Designing a minibinder for an MxaD family protein

The starting design is a 64-residue minibinder. Its fourth strand pairs with a strand of the target, an MxaD family protein from Mesorhizobium soli, and its helix lies against a largely hydrophobic surface alongside. All structures and binding outcomes here are computed, not measured.

Target: MLNIIDEFTRACLPGFVLDTRLEPGARVVTFFNGVTAREIIVTLDEERRRLVWGAESPFLKHYNGSAQVFERGGLTCVVWTADFLPDEAAATVGPLMEAGAKAMKVALNRLVEKA

Starting design: MVKVKARRYGPDGELVAEWDDETDEFKPVSDAPPASTITYEFELPRDASDVDEDEIFEVVLELL

Predicted structure:
Amino acid sequence: MLNIIDEFTRACLPGFVLDTRLEPGARVVTFFNGVTAREIIVTLDEERRRLVWGAESPFLKHYNGSAQVFERGGLTCVVWTADFLPDEAAATVGPLMEAGAKAMKVALNRLVEKA
Amino acid sequence: MVKVKARRYGPDGELVAEWDDETDEFKPVSDAPPASTITYEFELPRDASDVDEDEIFEVVLELL
Repeated sequence: MLNIIDEFTRACLPGFVLDTRLEPGARVVTFFNGVTAREIIVTLDEERRRLVWGAESPFLKHYNGSAQVFERGGLTCVVWTADFLPDEAAATVGPLMEAGAKAMKVALNRLVEKA
Repeated sequence: MVKVKARRYGPDGELVAEWDDETDEFKPVSDAPPASTITYEFELPRDASDVDEDEIFEVVLELL
């Protein structure tokens, strides 16, 4: 009942990506802050619930993202990691990941509430 | 509620920031160089053990 308000908050997050353009084997996304990145899937493993992707952008020498769902200590966890170069790219990667993490927390809390 | 833990690491593996779930912000651990690794952990509460892990992965795929 009180969780109806979360739908309005979540609706504000869809403006995170401004544009997506498809390329062979990749997608090029433009984020709300004007950053563009070309993303490719490295691994999509439904049995292990693991996703690995690369991203290319003028500010990145290297980028690897991974996310996995697993169990730790009887609890279900999602772990999302980004490794990248140069380390100065954290000024751009960090805020993008923070926005994504806030969206993830909201979405996961919604699943927990419905269960 | 889902608990969030997050850390930022420098290029030599040094911890440079740690997430404060109460304020939803990173707190610097020291005078930190820029990070080269950022990790977020989302831990579902114990009373959510009935949530289907495949459904959780679908959320991951939709957001990332």

Each mutant is made from the running best, initially the starting design. Residues belong to the binder unless marked as the target's.

1. Q: I38P replaces a strand residue that pairs with target A82 and touches target F84 and M97; L64K replaces a leucine against target W53, W80 and M104. Does predicted affinity rise or fall? A: It falls sharply. The binder shifts, P38 meets target A90 instead, and K64 leaves its hydrophobic site. Proline lacks the backbone NH for strand pairing and lysine resists burial, so either could be responsible.

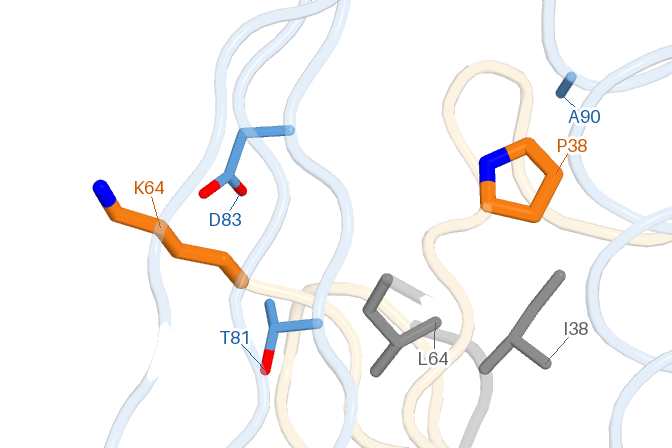
L64K and I38P near target T81, D83 and A90, with the old binder laid onto the new pose (old side chains gray, new orange, target residues blue). Here and below, any dashes link polar atoms that lie close in one sampled model; the text counts only contacts that most of the models share.

2. Q: P11 grazes target D87, and D54 forms a salt bridge with target R49. Is the P11E, D54Y mutant predicted to bind worse? A: No, it is equivalent. E11 sits near the like-charged target D87, while Y54 rests on target R49 and hydrogen-bonds to the target E47 backbone. The salt bridge seems replaceable.

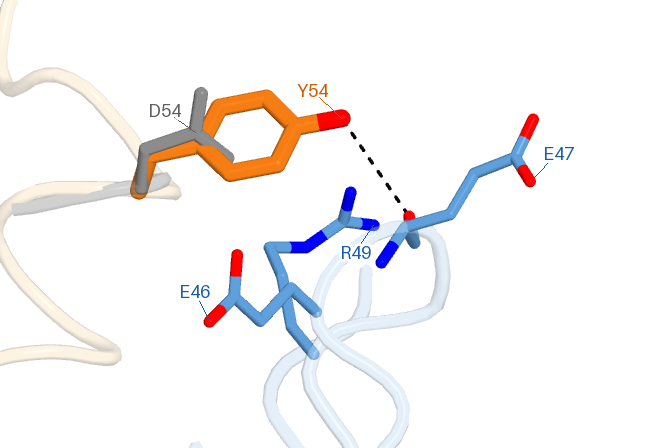
D54Y beside target E46, E47 and R49.

3. Q: F42 touches target V78, A101, M104 and L108, and L64 touches target W53, W80 and M104. Would you estimate that F42D with L64Y strengthens, weakens or preserves binding? A: Weakens it greatly, by this estimate. No reliable pose emerges. A carboxylate among hydrophobic side chains is probably costly, though the tyrosine may contribute.

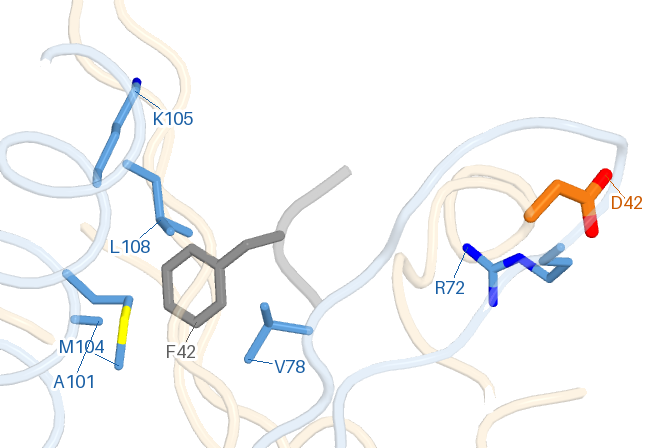
F42D laid onto the earlier design's pose, near target V78, A101, M104 and L108.

4. Q: Y40 lies on target M97 and A101, D54 pairs with target R49, and L63 touches target A103 and M104. Does the Y40L, D54S, L63V mutant gain or lose predicted affinity? A: It loses affinity. L40 and V63 keep those partners, but S54 hardly reaches target R49, and T39 loses its hydrogen bond to the target W80 backbone. The smaller side chains may fill the interface less well.

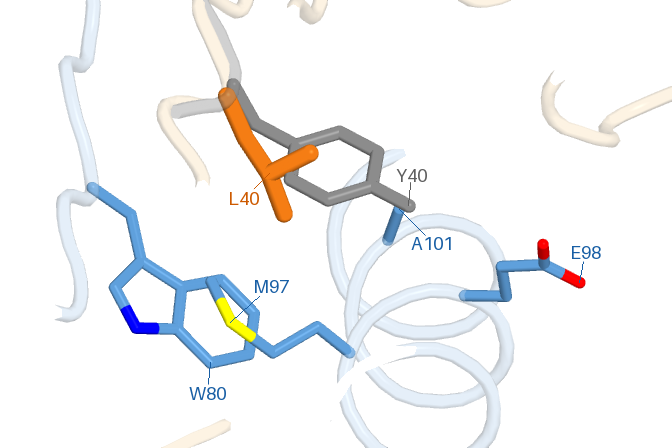
Y40L among target W80, M97, E98 and A101.

5. Q: I38 touches target F84 and M97, R46 touches target L75, and F57 covers target R49, R50, L51 and V69. Is the I38Q, R46I, F57D mutant a worse binder in the model? A: No, it is comparable. Q38 keeps the strand pairing and target M97, and I46 keeps target L75. D57 takes over the salt bridge to target R49 from D54, perhaps offsetting the lost ring.

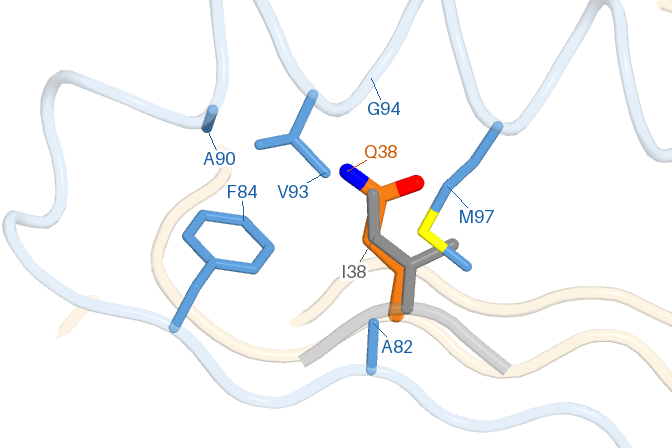
I38Q near target A82, F84 and M97.

6. Q: Y40 rests on target M97 and A101, and R46 on target L75. What is your estimate for Y40F with R46E? A: Predicted binding is preserved. F40 keeps its partners and adds target W80 and E98, while E46 still touches target L75. Neither the tyrosine hydroxyl nor the positive charge appears necessary.

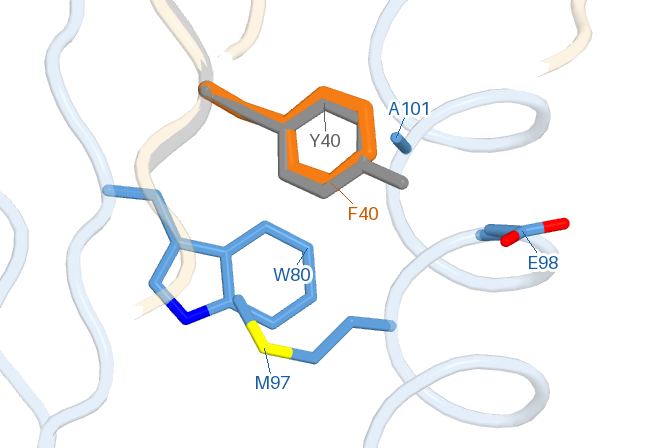
Y40F among target W80, M97, E98 and A101.

7. Q: V2 touches target L108 and N109, and D54 bridges to target R49. Does the V2L, D54V mutant gain or lose predicted affinity? A: Neither; affinity is conserved. L2 keeps both contacts and the backbone hydrogen bond to target N109. V54 only brushes target R49, again suggesting that this salt bridge is optional.

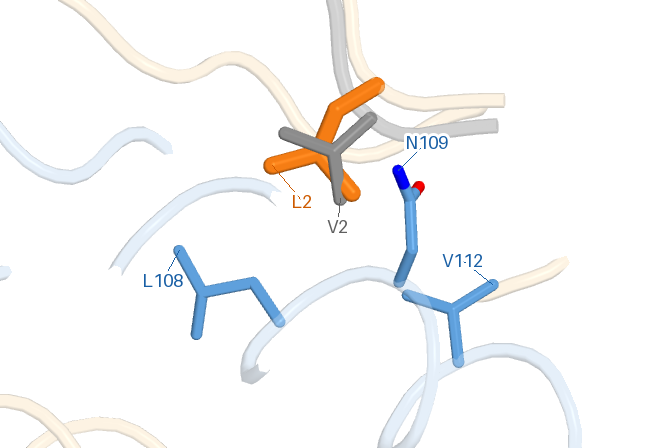
V2L beside target L108, N109 and V112.

8. Q: F42 sits among target V78, A101, M104 and L108, and E53 forms a salt bridge with target R49. Is the F42K, E53K mutant expected to bind worse? A: Yes, it is worse. K42 keeps the strand pairing but trades side-chain contact with target V78 for target K105, and K53 loses the bridge. Both lysines now lie beside positive target residues, which is probably unfavorable.

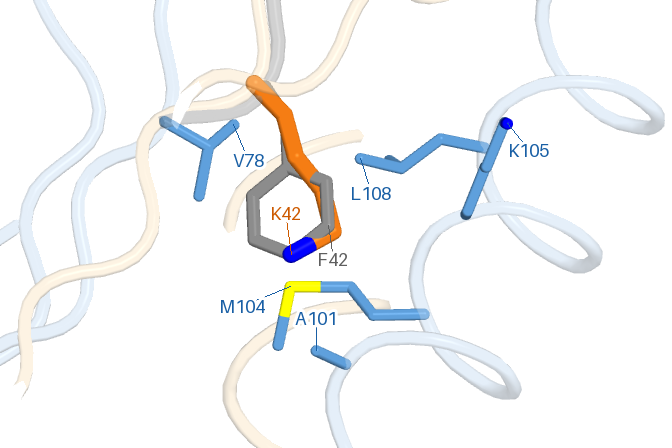
F42K near target V78, M104, K105 and L108.

9. Q: S36 pairs with the target F84 backbone, and F42 occupies the hydrophobic pocket around target M104. Does S36N with F42R strengthen, weaken or preserve modelled binding? A: Weakens it substantially. N36 keeps its pairing and adds contact with target D87, but the R42 side chain reaches neither target V78 nor L108. Charge in this pocket is again the likely problem.

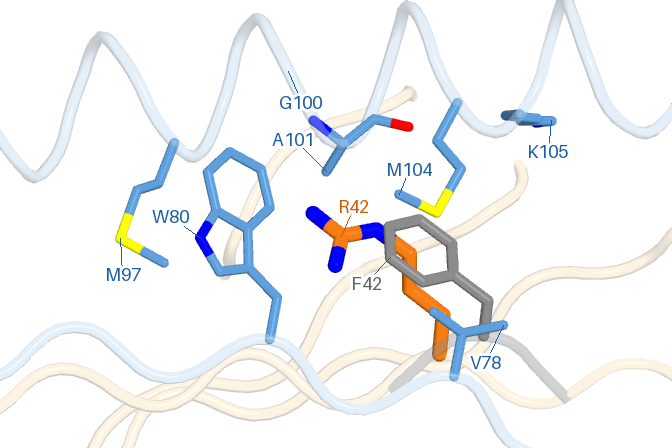
F42R near target V78, A101, M104 and K105.

10. Q: P34 touches target D87, and F42 touches target V78, A101, M104 and L108. Does the P34R, F42V mutant gain or lose predicted affinity? A: It gains affinity and becomes the running best. R34 only grazes target D87, V42 touches target M104 and K105, and V4 replaces V2 against target L108. Valine is nonpolar and suits strands, and arginine may favor the acidic neighborhood, but the contacts do not explain the gain.

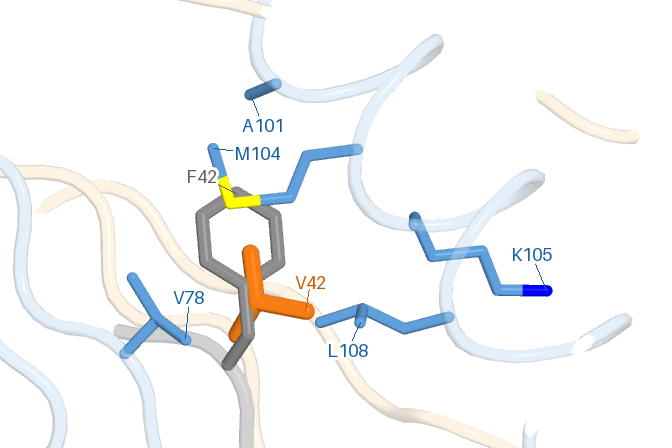
F42V near target V78, M104, K105 and L108.

11. Q: A35 skims target F84, D87 and A90, I38 touches target F84, V93 and M97, and E41 bridges to target R72. Is the A35V, I38L, E41A mutant predicted to bind worse? A: Yes, far worse. V35 and L38 keep the same neighbors, but A41 loses the salt bridge, and E53 loses its own to target R49. Lost charge pairing is plausible, although the altered shapes could also matter.

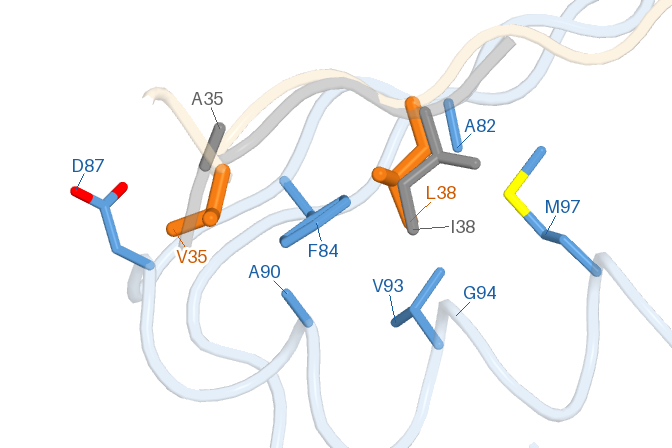
I38L and A35V near target F84, A90, V93 and M97.

12. Q: I38 touches target F84, V93 and M97, E62 grazes target F8, and L64 touches target W53, W80 and M104. What do you estimate for I38A, E62Q and L64F together? A: Weaker binding, by this estimate. Q62 rests on target F8 and F64 adds target L51 and A67, but the A38 side chain retains only target M97. Glutamine managed with that one contact, so alanine may be too small, or F64 too bulky.

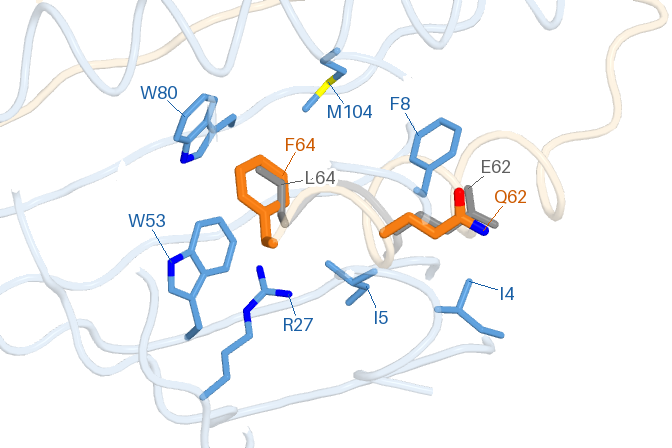
L64F and E62Q near target F8, R27, W53, W80 and M104.

13. Q: T37 hydrogen-bonds to target D83, Y40 touches target M97, E98 and A101, and E43 touches target L75 and C77. Does the T37R, Y40L, E43Q mutant gain or lose predicted affinity? A: It loses affinity. R37 makes a salt bridge with target D83, but L40 gives up target E98 and Q43 loosens its contacts. Both mutants with L40 fare worse, hinting that a ring fits better there.

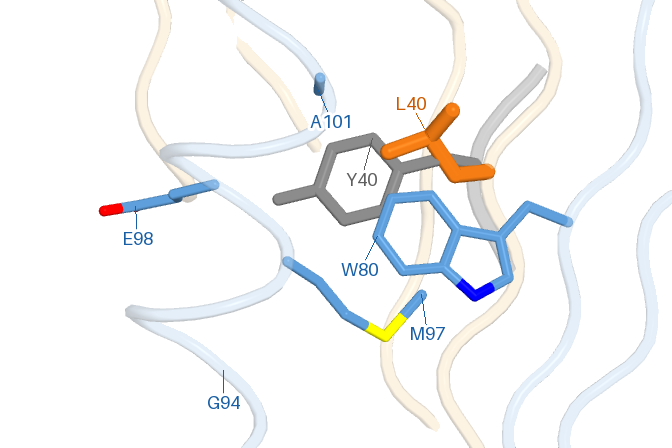
Y40L near target W80, M97, E98 and A101.

14. Q: A35 skims target F84, D87 and A90, V42 touches target M104 and K105, and E53 bridges to target R49. Is the A35G, V42F, E53P mutant worse in the model? A: Yes, it is worse. F42 refills its pocket and G35 keeps its light contacts, but P53 loses the bridge and contact with target V69. Proline may disturb the helix, and glycine may loosen the loop.

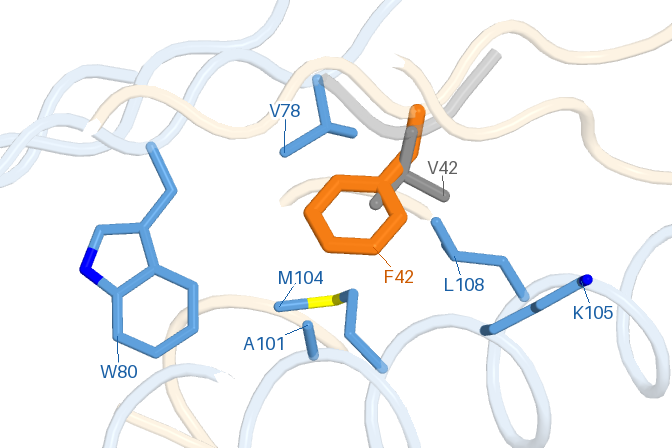
V42F among target V78, W80, A101, M104 and L108.

15. Q: D24 grazes target K102, S36 contacts target F84 and D87, and V42 touches target M104 and K105. Do D24E, S36T and V42F strengthen, weaken or preserve predicted binding? A: They strengthen it, and this mutant becomes the running best. E24 lies on target K102 and bridges to target K105, T36 keeps the strand pairing, and F42 regains target V78, A101 and L108. Glutamate's reach, threonine's preference for strands and a fuller pocket may all help.

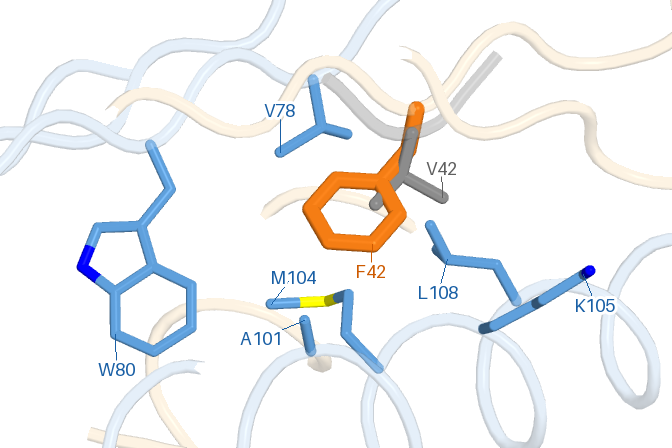
V42F near target V78, A101, M104, K105 and L108.

16. Q: V4 touches target K105, A35 skims target F84, D87 and A90, and D54 bridges to target R49. Does the V4E, A35V, D54E mutant gain or lose predicted affinity? A: It loses a great deal. V35 presses on target A90, E4 and E54 barely reach their positive neighbors, and E24 loses target K102 and K105. Both mutants with V35 fare badly, so that loop may need a small side chain, though neither isolates the change.

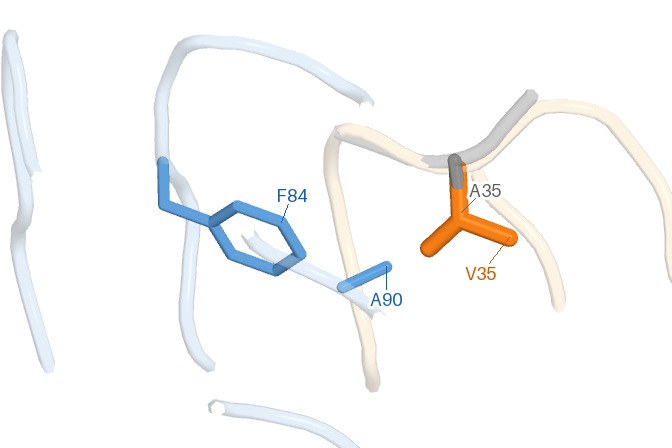
A35V beside target F84 and A90.

17. Q: R8 grazes target G94, T36 contacts target F84 and D87, and R46 touches target L75. Is the R8P, T36S, R46E mutant expected to bind worse? A: Yes, much worse. P8 makes no lasting contact, S36 loses target D87, and T39 loses its hydrogen bond to target W80. E46 keeps target L75. Since S36 and E46 were tolerated earlier, proline disrupting the binder's first strand is the likeliest cause.

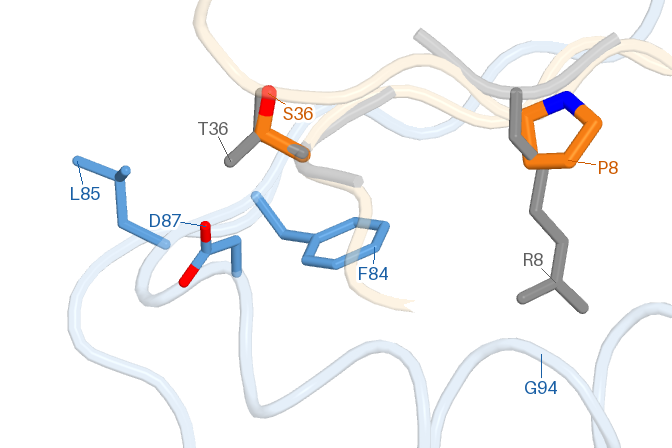
T36S and R8P near target F84, D87 and G94.

18. Q: E41 bridges to target R72, L44 touches target T76 and V112, and L61 touches target L44 and L51. What is your estimate for E41L, L44K and L61F together? A: Predicted binding weakens. L41 loses the bridge, although E43 picks one up. K44 keeps its backbone pairing but loses side-chain contact with target T76, and F61 keeps its partners. Removing the glutamate or placing lysine beside target V112 could explain the decline.

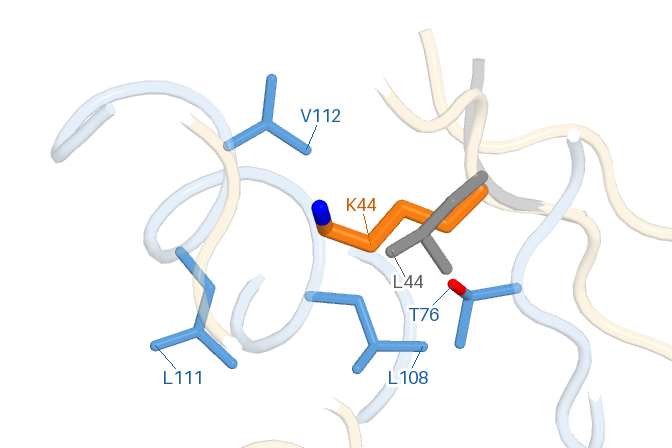
L44K near target T76, L108, L111 and V112.

The best design overall is mutant 15. It carries D24E, P34R and S36T, with F42 restored, and R34 now forms a salt bridge with target D87. It is predicted to bind far better than the start, with a confidently modelled interface.

Best design: MVKVKARRYGPDGELVAEWDDETEEFKPVSDAPRATTITYEFELPRDASDVDEDEIFEVVLELL

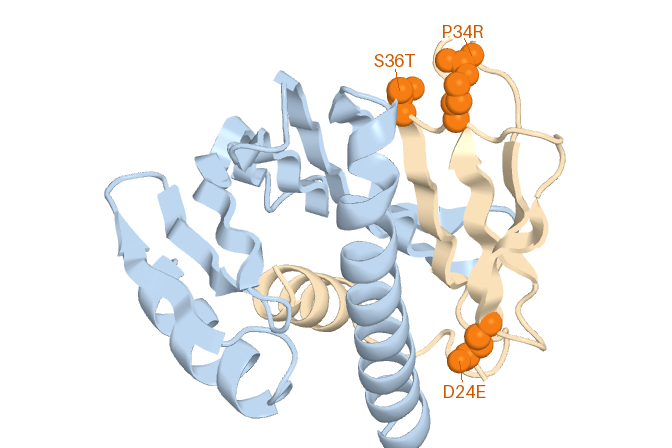
The final complex, with the target pale blue, the binder pale orange and side chains that differ from the start as orange spheres.

For this target, the predictions favor an unbroken strand, with binder positions 36, 38, 40, 42 and 44 paired to the backbones of target F84, A82, W80, V78 and T76. They favor isoleucine at 38 (glutamine is tolerated), an aromatic ring at 40 against target M97 and A101, and a nonpolar side chain at 42, either phenylalanine or valine, against target M104. Leucine at 44 and 64 and the helix's hydrophobic face complete the core.

Around that core, the favored design has E24 by target K105, R34 and T36 by target D87, E41 by target R72 and E53 by target R49, while positions 46 and 54 accept varied chemistry. Because the changes came in groups, individual credit remains uncertain, but the predictions argue against charge at 42, proline in the strands or helix, replacing A35 or L64, and giving up the glutamates at 41 and 53.